The target is a CopG family transcriptional regulator from the Terrabacteria group.

Target sequence: MTKRTEPSILQNFDTEIAELIAKNRGISIMDALRIFLASKTHEMLENDEMKLWYFSPLAVFDMWENEEATGDPGNSLYLRGDEIE

Starting antibody Fv, numbered sequentially along each chain: VH: QVQLPESGPRLVKPSETLSLTCSVSGESINGKYQSWTWIRQHPGKGLEWIGNINYLEYAYYSPSLKTRLTISIDTSKNQFYLRLNSATAADTAVYYCARVHLGPVKKGGHFDLMDVWGQGTTVTVSS VL: DIVMTQSPLSLPVTPGEPASISCRSSQSLDLGIGISLLDWYLQKPGQSPQLLIYLASNRFSGVPDRFSGSGSGTYFTLKISRVEAEDVGVYYCMQSFFNLPTFGQGTKVEIK

In silico complex, binder last:
């Protein structure tokens, strides 16, 4: 079985990311939280083996933005090996 | 090249507010893959992280300083700031600003690292 | 808080000889993607800190290849294969956990 990230760690990150989404998109915190909890980025955060909660909230937010733009959080520069122009 | 000169009063009286400015030159402070950090170093001692601010103007603070600390950013002036209320002698230190920016990782991907530091400014809190 | 403990705290060296500094963390610094959140800085006399090694083993741009980093979990090492006079200063390890980065107490490297 894949180990899940500890609930208290997830709750803290869910709050931090929802605040960044709400501020960036000009939406309510509750709508931002619903969006994030349904995302592939959140699914990756739940997987304790990935240890994404060691990244900054801004880094995890970038993964979510890439998911929104491309369908794949793996397109984030934090996860992708491509050089930045 | 990016430079991060710190500025502000060198002497602060106890109970007053310690206020510092970091002026960013050589690039825009408004980049999405950057964030801006304050670090301090007490006399004869090591380094202490104070806090960080990102391009969304969301700030993160050291828990020990959080109740007295404000970090803010002004993109039009290309500057970010430190305000530490109710200063005491324990706040006497050299204060550095630093840039956090992406560095490549051998296994692929990128990670945040403090790659550019200012020269530091000494602040003394004394009667 | 994650406590970082460096050893030794003072390291007198002879130019041309190797040097080694260790750093131990109170918790594992490993990420699930094979990366450790451990950076090394050098603060030369009268200067601000400069980044040497990030994520345990990656040399920062412009850092000479005589510097190398290794380790994982809770134990990390910085090595200088042949010390030069310009390598004097205080070396700090830092765990780079975003919400509260913490530094070791420093290792002062000086010519004996």
């Amino acid at each position: 079985m894949t180990k899940r990230t500890e609930p208290s760690i997830l709750q803290n990150f869910d709050t931090e990311i929802a605040e960044l989404i709400a501020k960036n998109r000009g939406i309510s915190i509750m709508d931002a939280l619903r969006i994030f909890l349904a995302s592939k980025t959140h699914e990756m955060l739940e997987n304790d083996e990935m240890k994404l909660w060691y990244f900054s909230p801004l880094a995890v937010f970038d993964m979510w933005e890439n998911e929104e733009a491309t369908g794949d959080p793996g397109n984030s520069l934090y996860l992708r090996g491509d050089e930045i122009e | 090249q990016v430079q991060l000169p710190e500025s502000g009063p060198r002497l602060v009286k106890p109970s007053e507010t310690l206020s510092l400015t970091c002026s960013v030159s050589g690039e825009s402070i408004n980049g999405k893959y950057q964030s801006w950090t304050w670090i301090r170093q007490h006399p004869g001692k090591g380094l202490e992280w104070i806090g960080n601010i990102n391009y969304l103007e969301y700030a993160y603070y050291s828990p020990s300083l959080k109740t007295r600390l404000t970090i803010s950013i002004d993109t039009s002036k290309n500057q970010f700031y430190l305000r530490l209320n109710s200063a005491t002698a324990a706040d006497t230190a050299v204060y550095y600003c630093a840039r956090v920016h992406l560095g490549p990782v051998k296994k692929g991907g990128h990670f945040d690292l403090m790659d550019v530091w200012g020269q530091g400014t000494t602040v003394t809190v004394s009667s | 808080d994650i406590v970082m403990t460096q050893s030794p705290l003072s390291l007198p060296v002879t130019p041309g000889e190797p040097a080694s500094i260790s750093c131990r963390s109170s918790q594992s610094l490993d990420l699930g993607i094979g990366i450790s959140l451990l950076d090394w800085y050098l603060q030369k006399p009268g200067q601000s800190p400069q980044l040497l090694i990030y994520l345990a083993s990656n040399r920062f741009s412009g850092v000479p290849d005589r510097f190398s980093g290794s380790g994982s979990g809770t134990y990390f090492t910085l090595k200088i294969s042949r010390v030069e006079a310009e390598d004097v200063g205080v070396y700090y390890c830092m765990q780079s956990f975003f919400n509260l980065p913490t530094f070791g107490q420093g290792t002062k490297v000086e010519i004996k």

All structures and outcomes here come from computation, and none from measurement.

## Candidate 1

With heavy K32V and light F97M, predicted affinity goes down. Heavy K32 makes a salt bridge with target E65 that valine cannot, and light F97 packs on target Y54. The candidate has no reliable pose, so either mutation could be responsible.

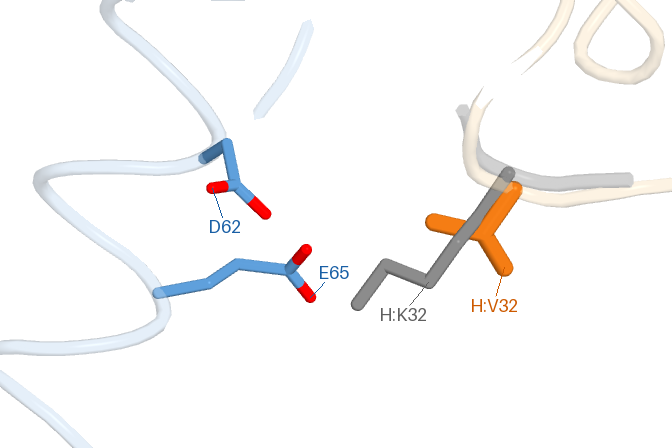
Heavy K32V, overlaid on the earlier pose near target D62 and E65, with the old side chain gray, the new one orange and the target blue. In every panel, a dashed line is a polar contact in that particular model; the text follows the consensus of the predictions, so the two can differ.

## Candidate 2

With light G32F and F98Y, predicted binding holds steady. Light F32 reaches target M50 and L52, where glycine had no steady contact, and light Y98 extends from target S56 to F55 and P57. The extra contact brings no evident benefit, so the starting design remains the current lead.

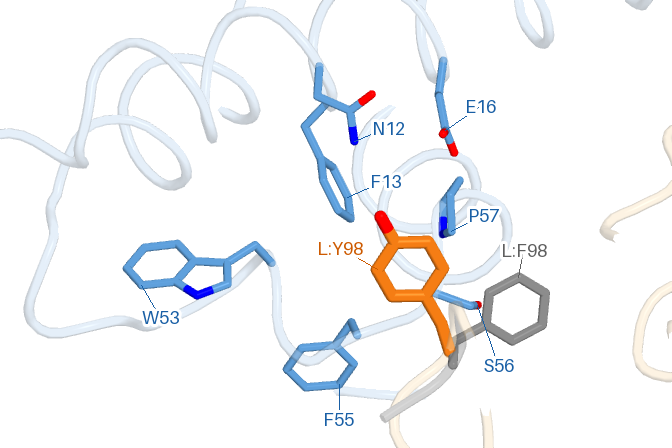
Light F98Y near target F55, S56 and P57.

## Candidate 3

Once light L29V and G32V are introduced, the modelled interaction weakens. Light L29 only grazes target Y54 and light G32 holds nothing steadily, so lost contacts explain little. Beta-branched valines may disturb CDR-L1, but there is no dependable pose to check.

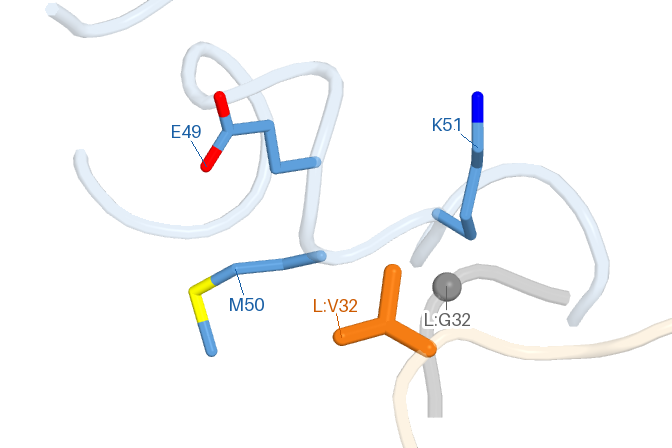
Light G32V near target E49, M50 and K51.

## Candidate 4

With heavy Y33I and L56Y, the binder's predicted hold loosens, and its placement becomes uncertain. Heavy Y33 hydrogen-bonds to target D62 and lies against L77 and Y78; isoleucine has neither hydroxyl nor ring. Heavy L56 nestles among target L20, N24 and F61, where tyrosine may be too bulky.

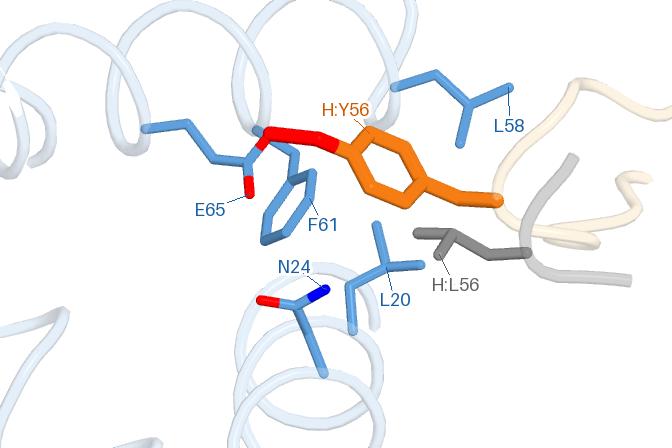
Heavy L56Y near target L20, N24 and F61.

## Candidate 5

Heavy L56I and Y58T greatly enhance predicted affinity. Heavy I56 keeps leucine's packing on target L20, N24 and F61 and adds packing on K23, whose backbone hydrogen bond now comes from heavy E57. Heavy T58 gives up tyrosine's hydrogen bond to target E19 but still touches L20.

Compact side chains may let CDR-H2 settle better against this helix, though the credit belongs to the pair. This becomes the current lead.

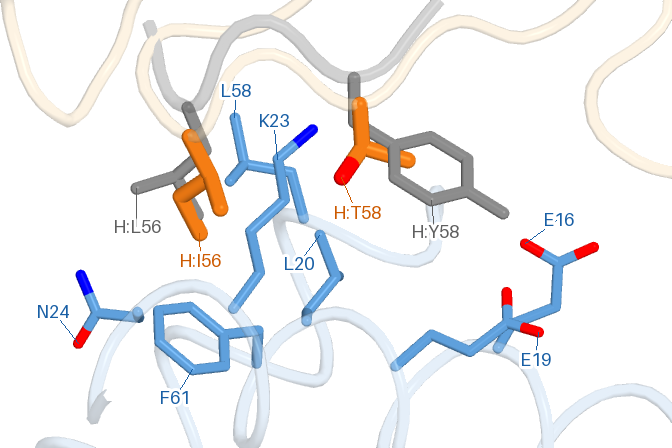
Heavy L56I and Y58T near target E19, L20, K23, N24 and F61.

## Candidate 6

The predicted result for heavy Y33R and light F97W is a loss. Arginine might seem a natural partner for target D62, yet heavy R33 loses that contact and only brushes target L77. Light W97 keeps target Y54 and adds W53. I suspect the missing tyrosine, although tryptophan may contribute.

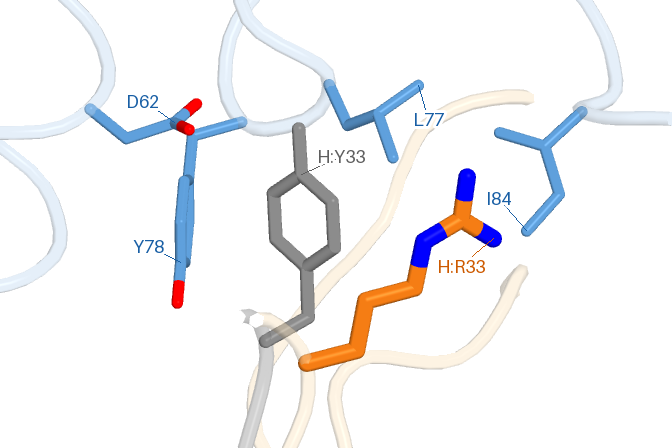
Heavy Y33R near target D62, L77 and Y78.

## Candidate 7

With heavy H110R and light I35Y, predicted affinity goes up. Heavy R110 still packs on target L77 but loses histidine's hydrogen bonds to its backbone. Light position 35 has no steady contact before or after, and light L37 leaves target Y54. The contacts do not explain the gain, but both mutations pass into the current lead.

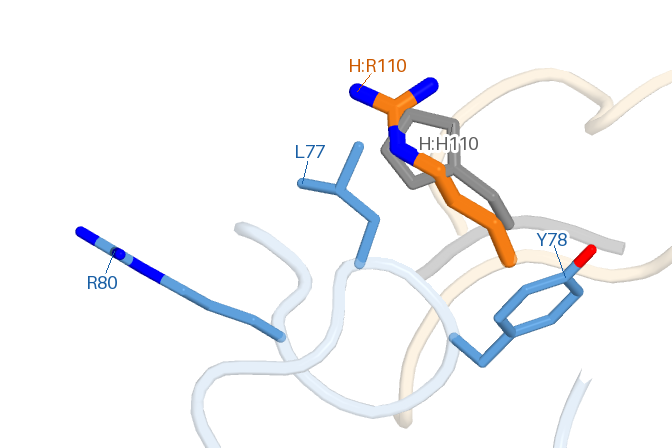
Heavy H110R near target L77, Y78 and R80.

## Candidate 8

With heavy Y55W and light F97W, predicted binding weakens. Heavy W55 stays on target L58 but loses the hydrogen bond that tyrosine makes to target E65 in the current lead. Light W97 again covers target W53 and Y54. It has now appeared in two weaker candidates, though never alone.

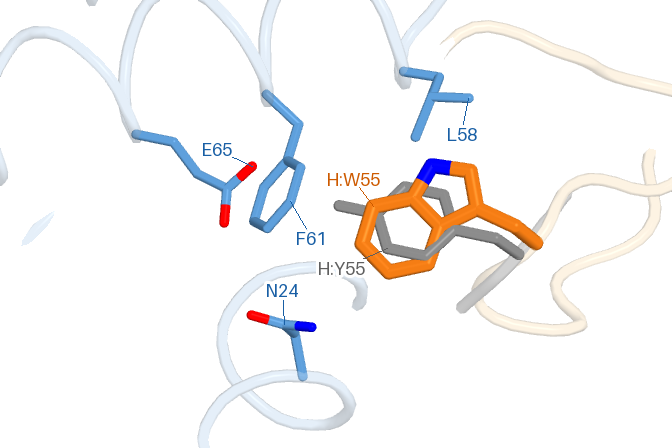
Heavy Y55W near target L58 and E65.

## Candidate 9

Once heavy Y55W and R110L are introduced, the modelled interaction weakens sharply, leaving no trustworthy pose. Heavy Y55's hydroxyl is gone again, and leucine replaces the arginine lying on target L77. The steeper fall than in candidate 8 suggests that this loop prefers a polar partner at heavy 110.

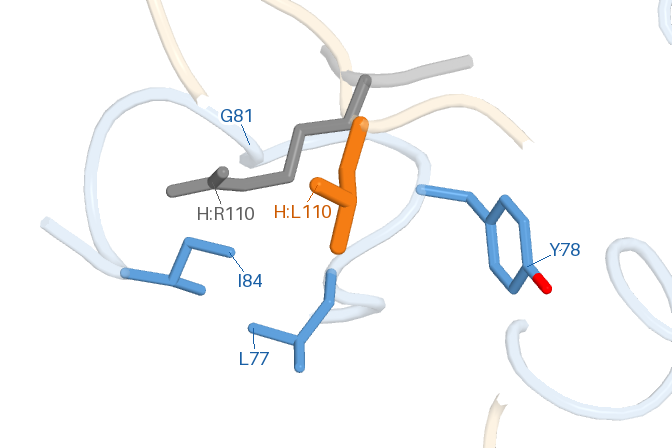
Heavy R110L near target L77 and Y78.

## Candidate 10

With heavy D112K and light G32E, the predicted hold loosens greatly, and the pose is unresolved. Heavy D112 packs and hydrogen-bonds with target Y78, and lysine is longer and oppositely charged. Light G32 has no steady contact to lose, but adding a charge there may also cost something.

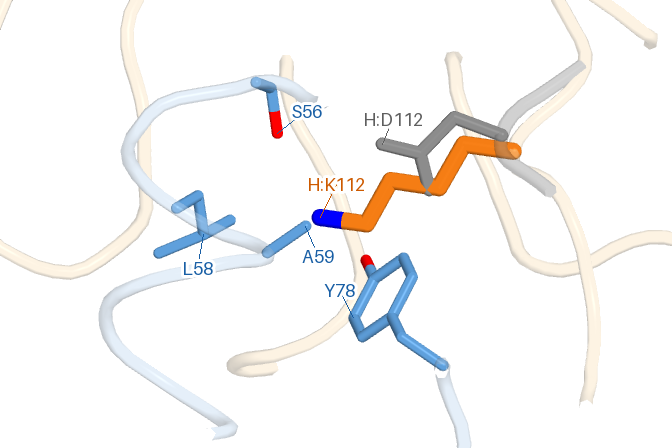
Heavy D112K, overlaid on the earlier pose near target S56 and Y78.

## Candidate 11

Heavy E57D and G109L are about neutral for predicted affinity. Heavy 57 bonds to target K23 through the backbone, which aspartate does equally well. Heavy L109 packs on target L79, where glycine only skimmed the loop. The current lead stays as it is.

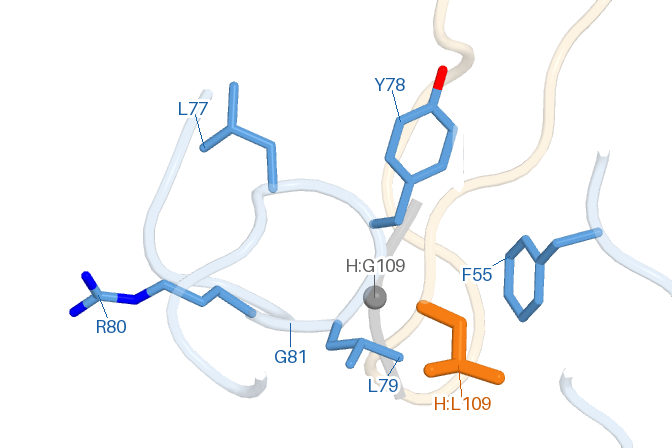
Heavy G109L near target L77 through G81.

## Candidate 12

The predicted result for heavy L102F and light F98I is a large loss. Heavy F102 keeps leucine's partners, target L77 and Y78, but heavy Y33 loses target D62 and L77. Light 98 moves from target W53 to Y54, adding a backbone hydrogen bond, and light L37 regains Y54. The larger ring at heavy 102 plausibly displaces Y33, though the light mutation cannot be excluded.

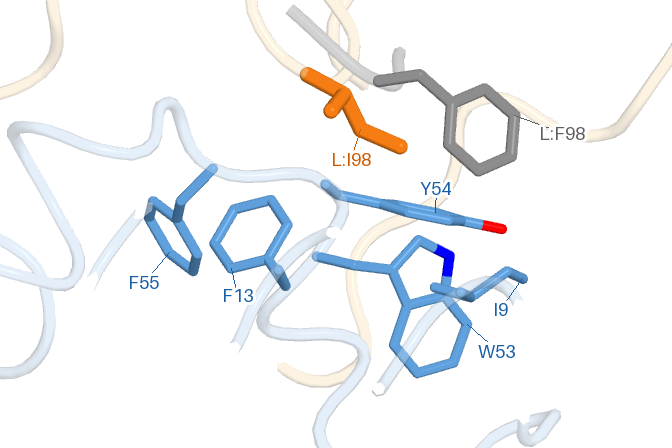
Light F98I near target W53, Y54 and F55.

## Candidate 13

With heavy N54L and Y60L, predicted affinity drops steeply. Heavy N54 rests on target L58 and heavy Y60 on target P57, and no convincing pose survives their replacement. Leucine is hydrophobic enough for either partner, so shape may matter more, including the flat face a ring offers proline.

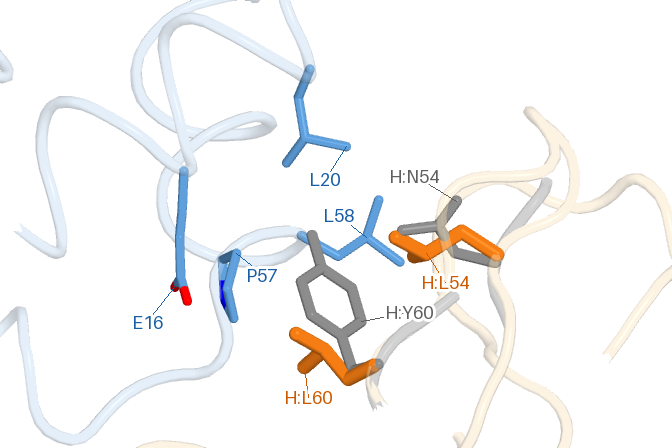
Heavy Y60L and N54L, overlaid on the earlier pose near target P57 and L58.

## Candidate 14

With heavy D112V and light F97M, predicted binding weakens greatly, again without a reliable pose. Valine cannot keep heavy D112's hydrogen bond to target Y78, and methionine removes the ring against target Y54. Both replacements of D112 accompany large losses, which points to its carboxylate without isolating it.

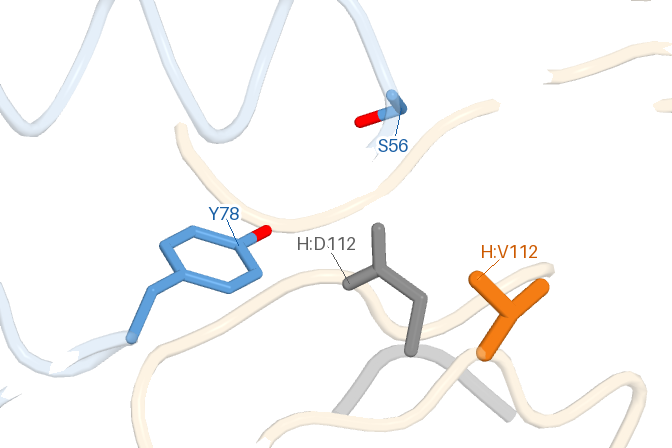
Heavy D112V, overlaid on the earlier pose near target S56 and Y78.

## Candidate 15

Once heavy I56R and light L31Y are introduced, the modelled interaction weakens sharply. Heavy R56 keeps target F61, gains a salt bridge to E65 and a backbone hydrogen bond to K23, but stops packing on L20, K23 and N24. Light Y31 adds target F55 to Y54.

Elsewhere, heavy K32 pairs with target D62 and heavy Y60 bonds to target E16, while heavy Y55 leaves target L58 and light N99 leaves target P57. New polar contacts apparently cannot repay the lost packing.

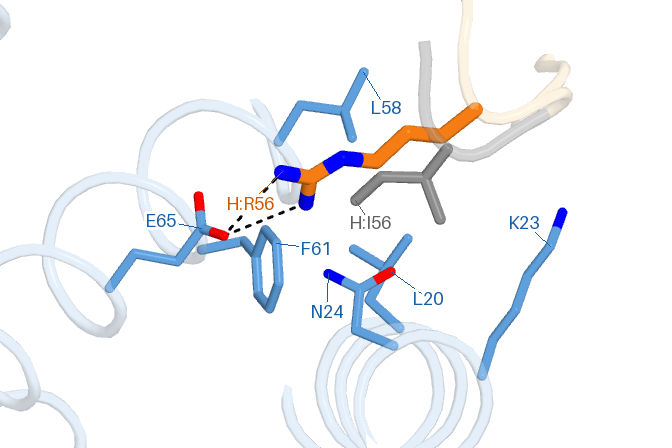
Heavy I56R near target L20, K23, N24, F61 and E65.

## Candidate 16

With light L29Y and S36Y, the predicted hold tightens. Neither original residue has a steady contact; light Y29 just grazes target W53 and Y54, and light Y36 still has none. Heavy R110 gains a hydrogen bond to the backbone of target L77. The effect may be indirect, through loop positioning, and both mutations are kept.

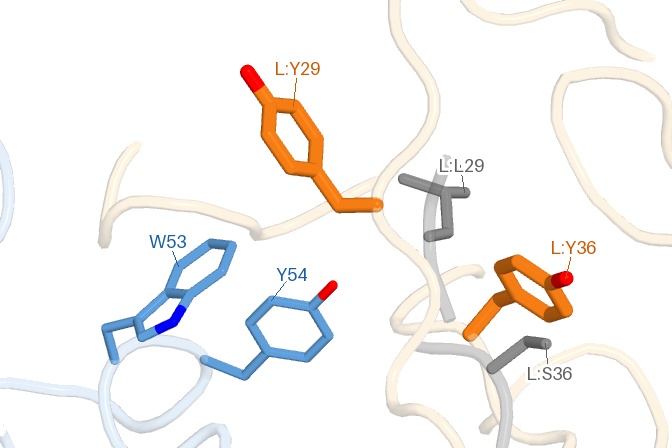
Light L29Y and S36Y near target W53 and Y54.

## The resulting design

Candidate 16 is the best overall, carrying heavy L56I, Y58T and H110R with light L29Y, I35Y and S36Y. Its modelled interface is confident, and its predicted binding is far better than the starting design's.

Final sequence: VH: QVQLPESGPRLVKPSETLSLTCSVSGESINGKYQSWTWIRQHPGKGLEWIGNINYIETAYYSPSLKTRLTISIDTSKNQFYLRLNSATAADTAVYYCARVHLGPVKKGGRFDLMDVWGQGTTVTVSS VL: DIVMTQSPLSLPVTPGEPASISCRSSQSYDLGIGYYLLDWYLQKPGQSPQLLIYLASNRFSGVPDRFSGSGSGTYFTLKISRVEAEDVGVYYCMQSFFNLPTFGQGTKVEIK

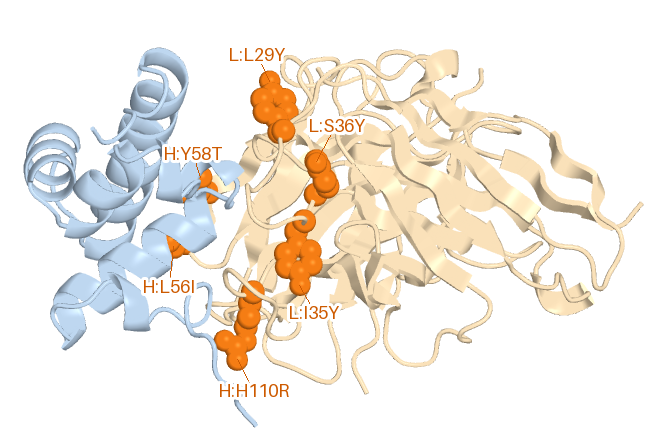
The final complex, with the target pale blue, the binder pale orange and mutated side chains as orange spheres.

## What this target wants

The predictions favor compact side chains against target L20, K23, N24 and F61: isoleucine at heavy 56 with threonine at heavy 58. Beside them, they favor keeping heavy N54 and Y55 on target L58, heavy Y60 on target P57, and heavy K32 paired with target E65.

Around target L77 and Y78, the favored set is heavy Y33, which also bonds to target D62, a modest hydrophobe at heavy 102, arginine at heavy 110 for backbone hydrogen bonds, and aspartate at heavy 112. Heavy F111 covers target F55, while light L31, L37 and F97 surround target Y54. The added CDR-L1 tyrosines accompany gains despite little direct contact.

The predictions disfavor tyrosine or arginine at heavy 56, larger side chains at heavy 55 and 102, and replacing heavy Y33, heavy D112 or light F97. Because the mutations come in pairs, each preference is an inference. Extra contacts alone are a poor guide, especially when they come at the expense of existing packing.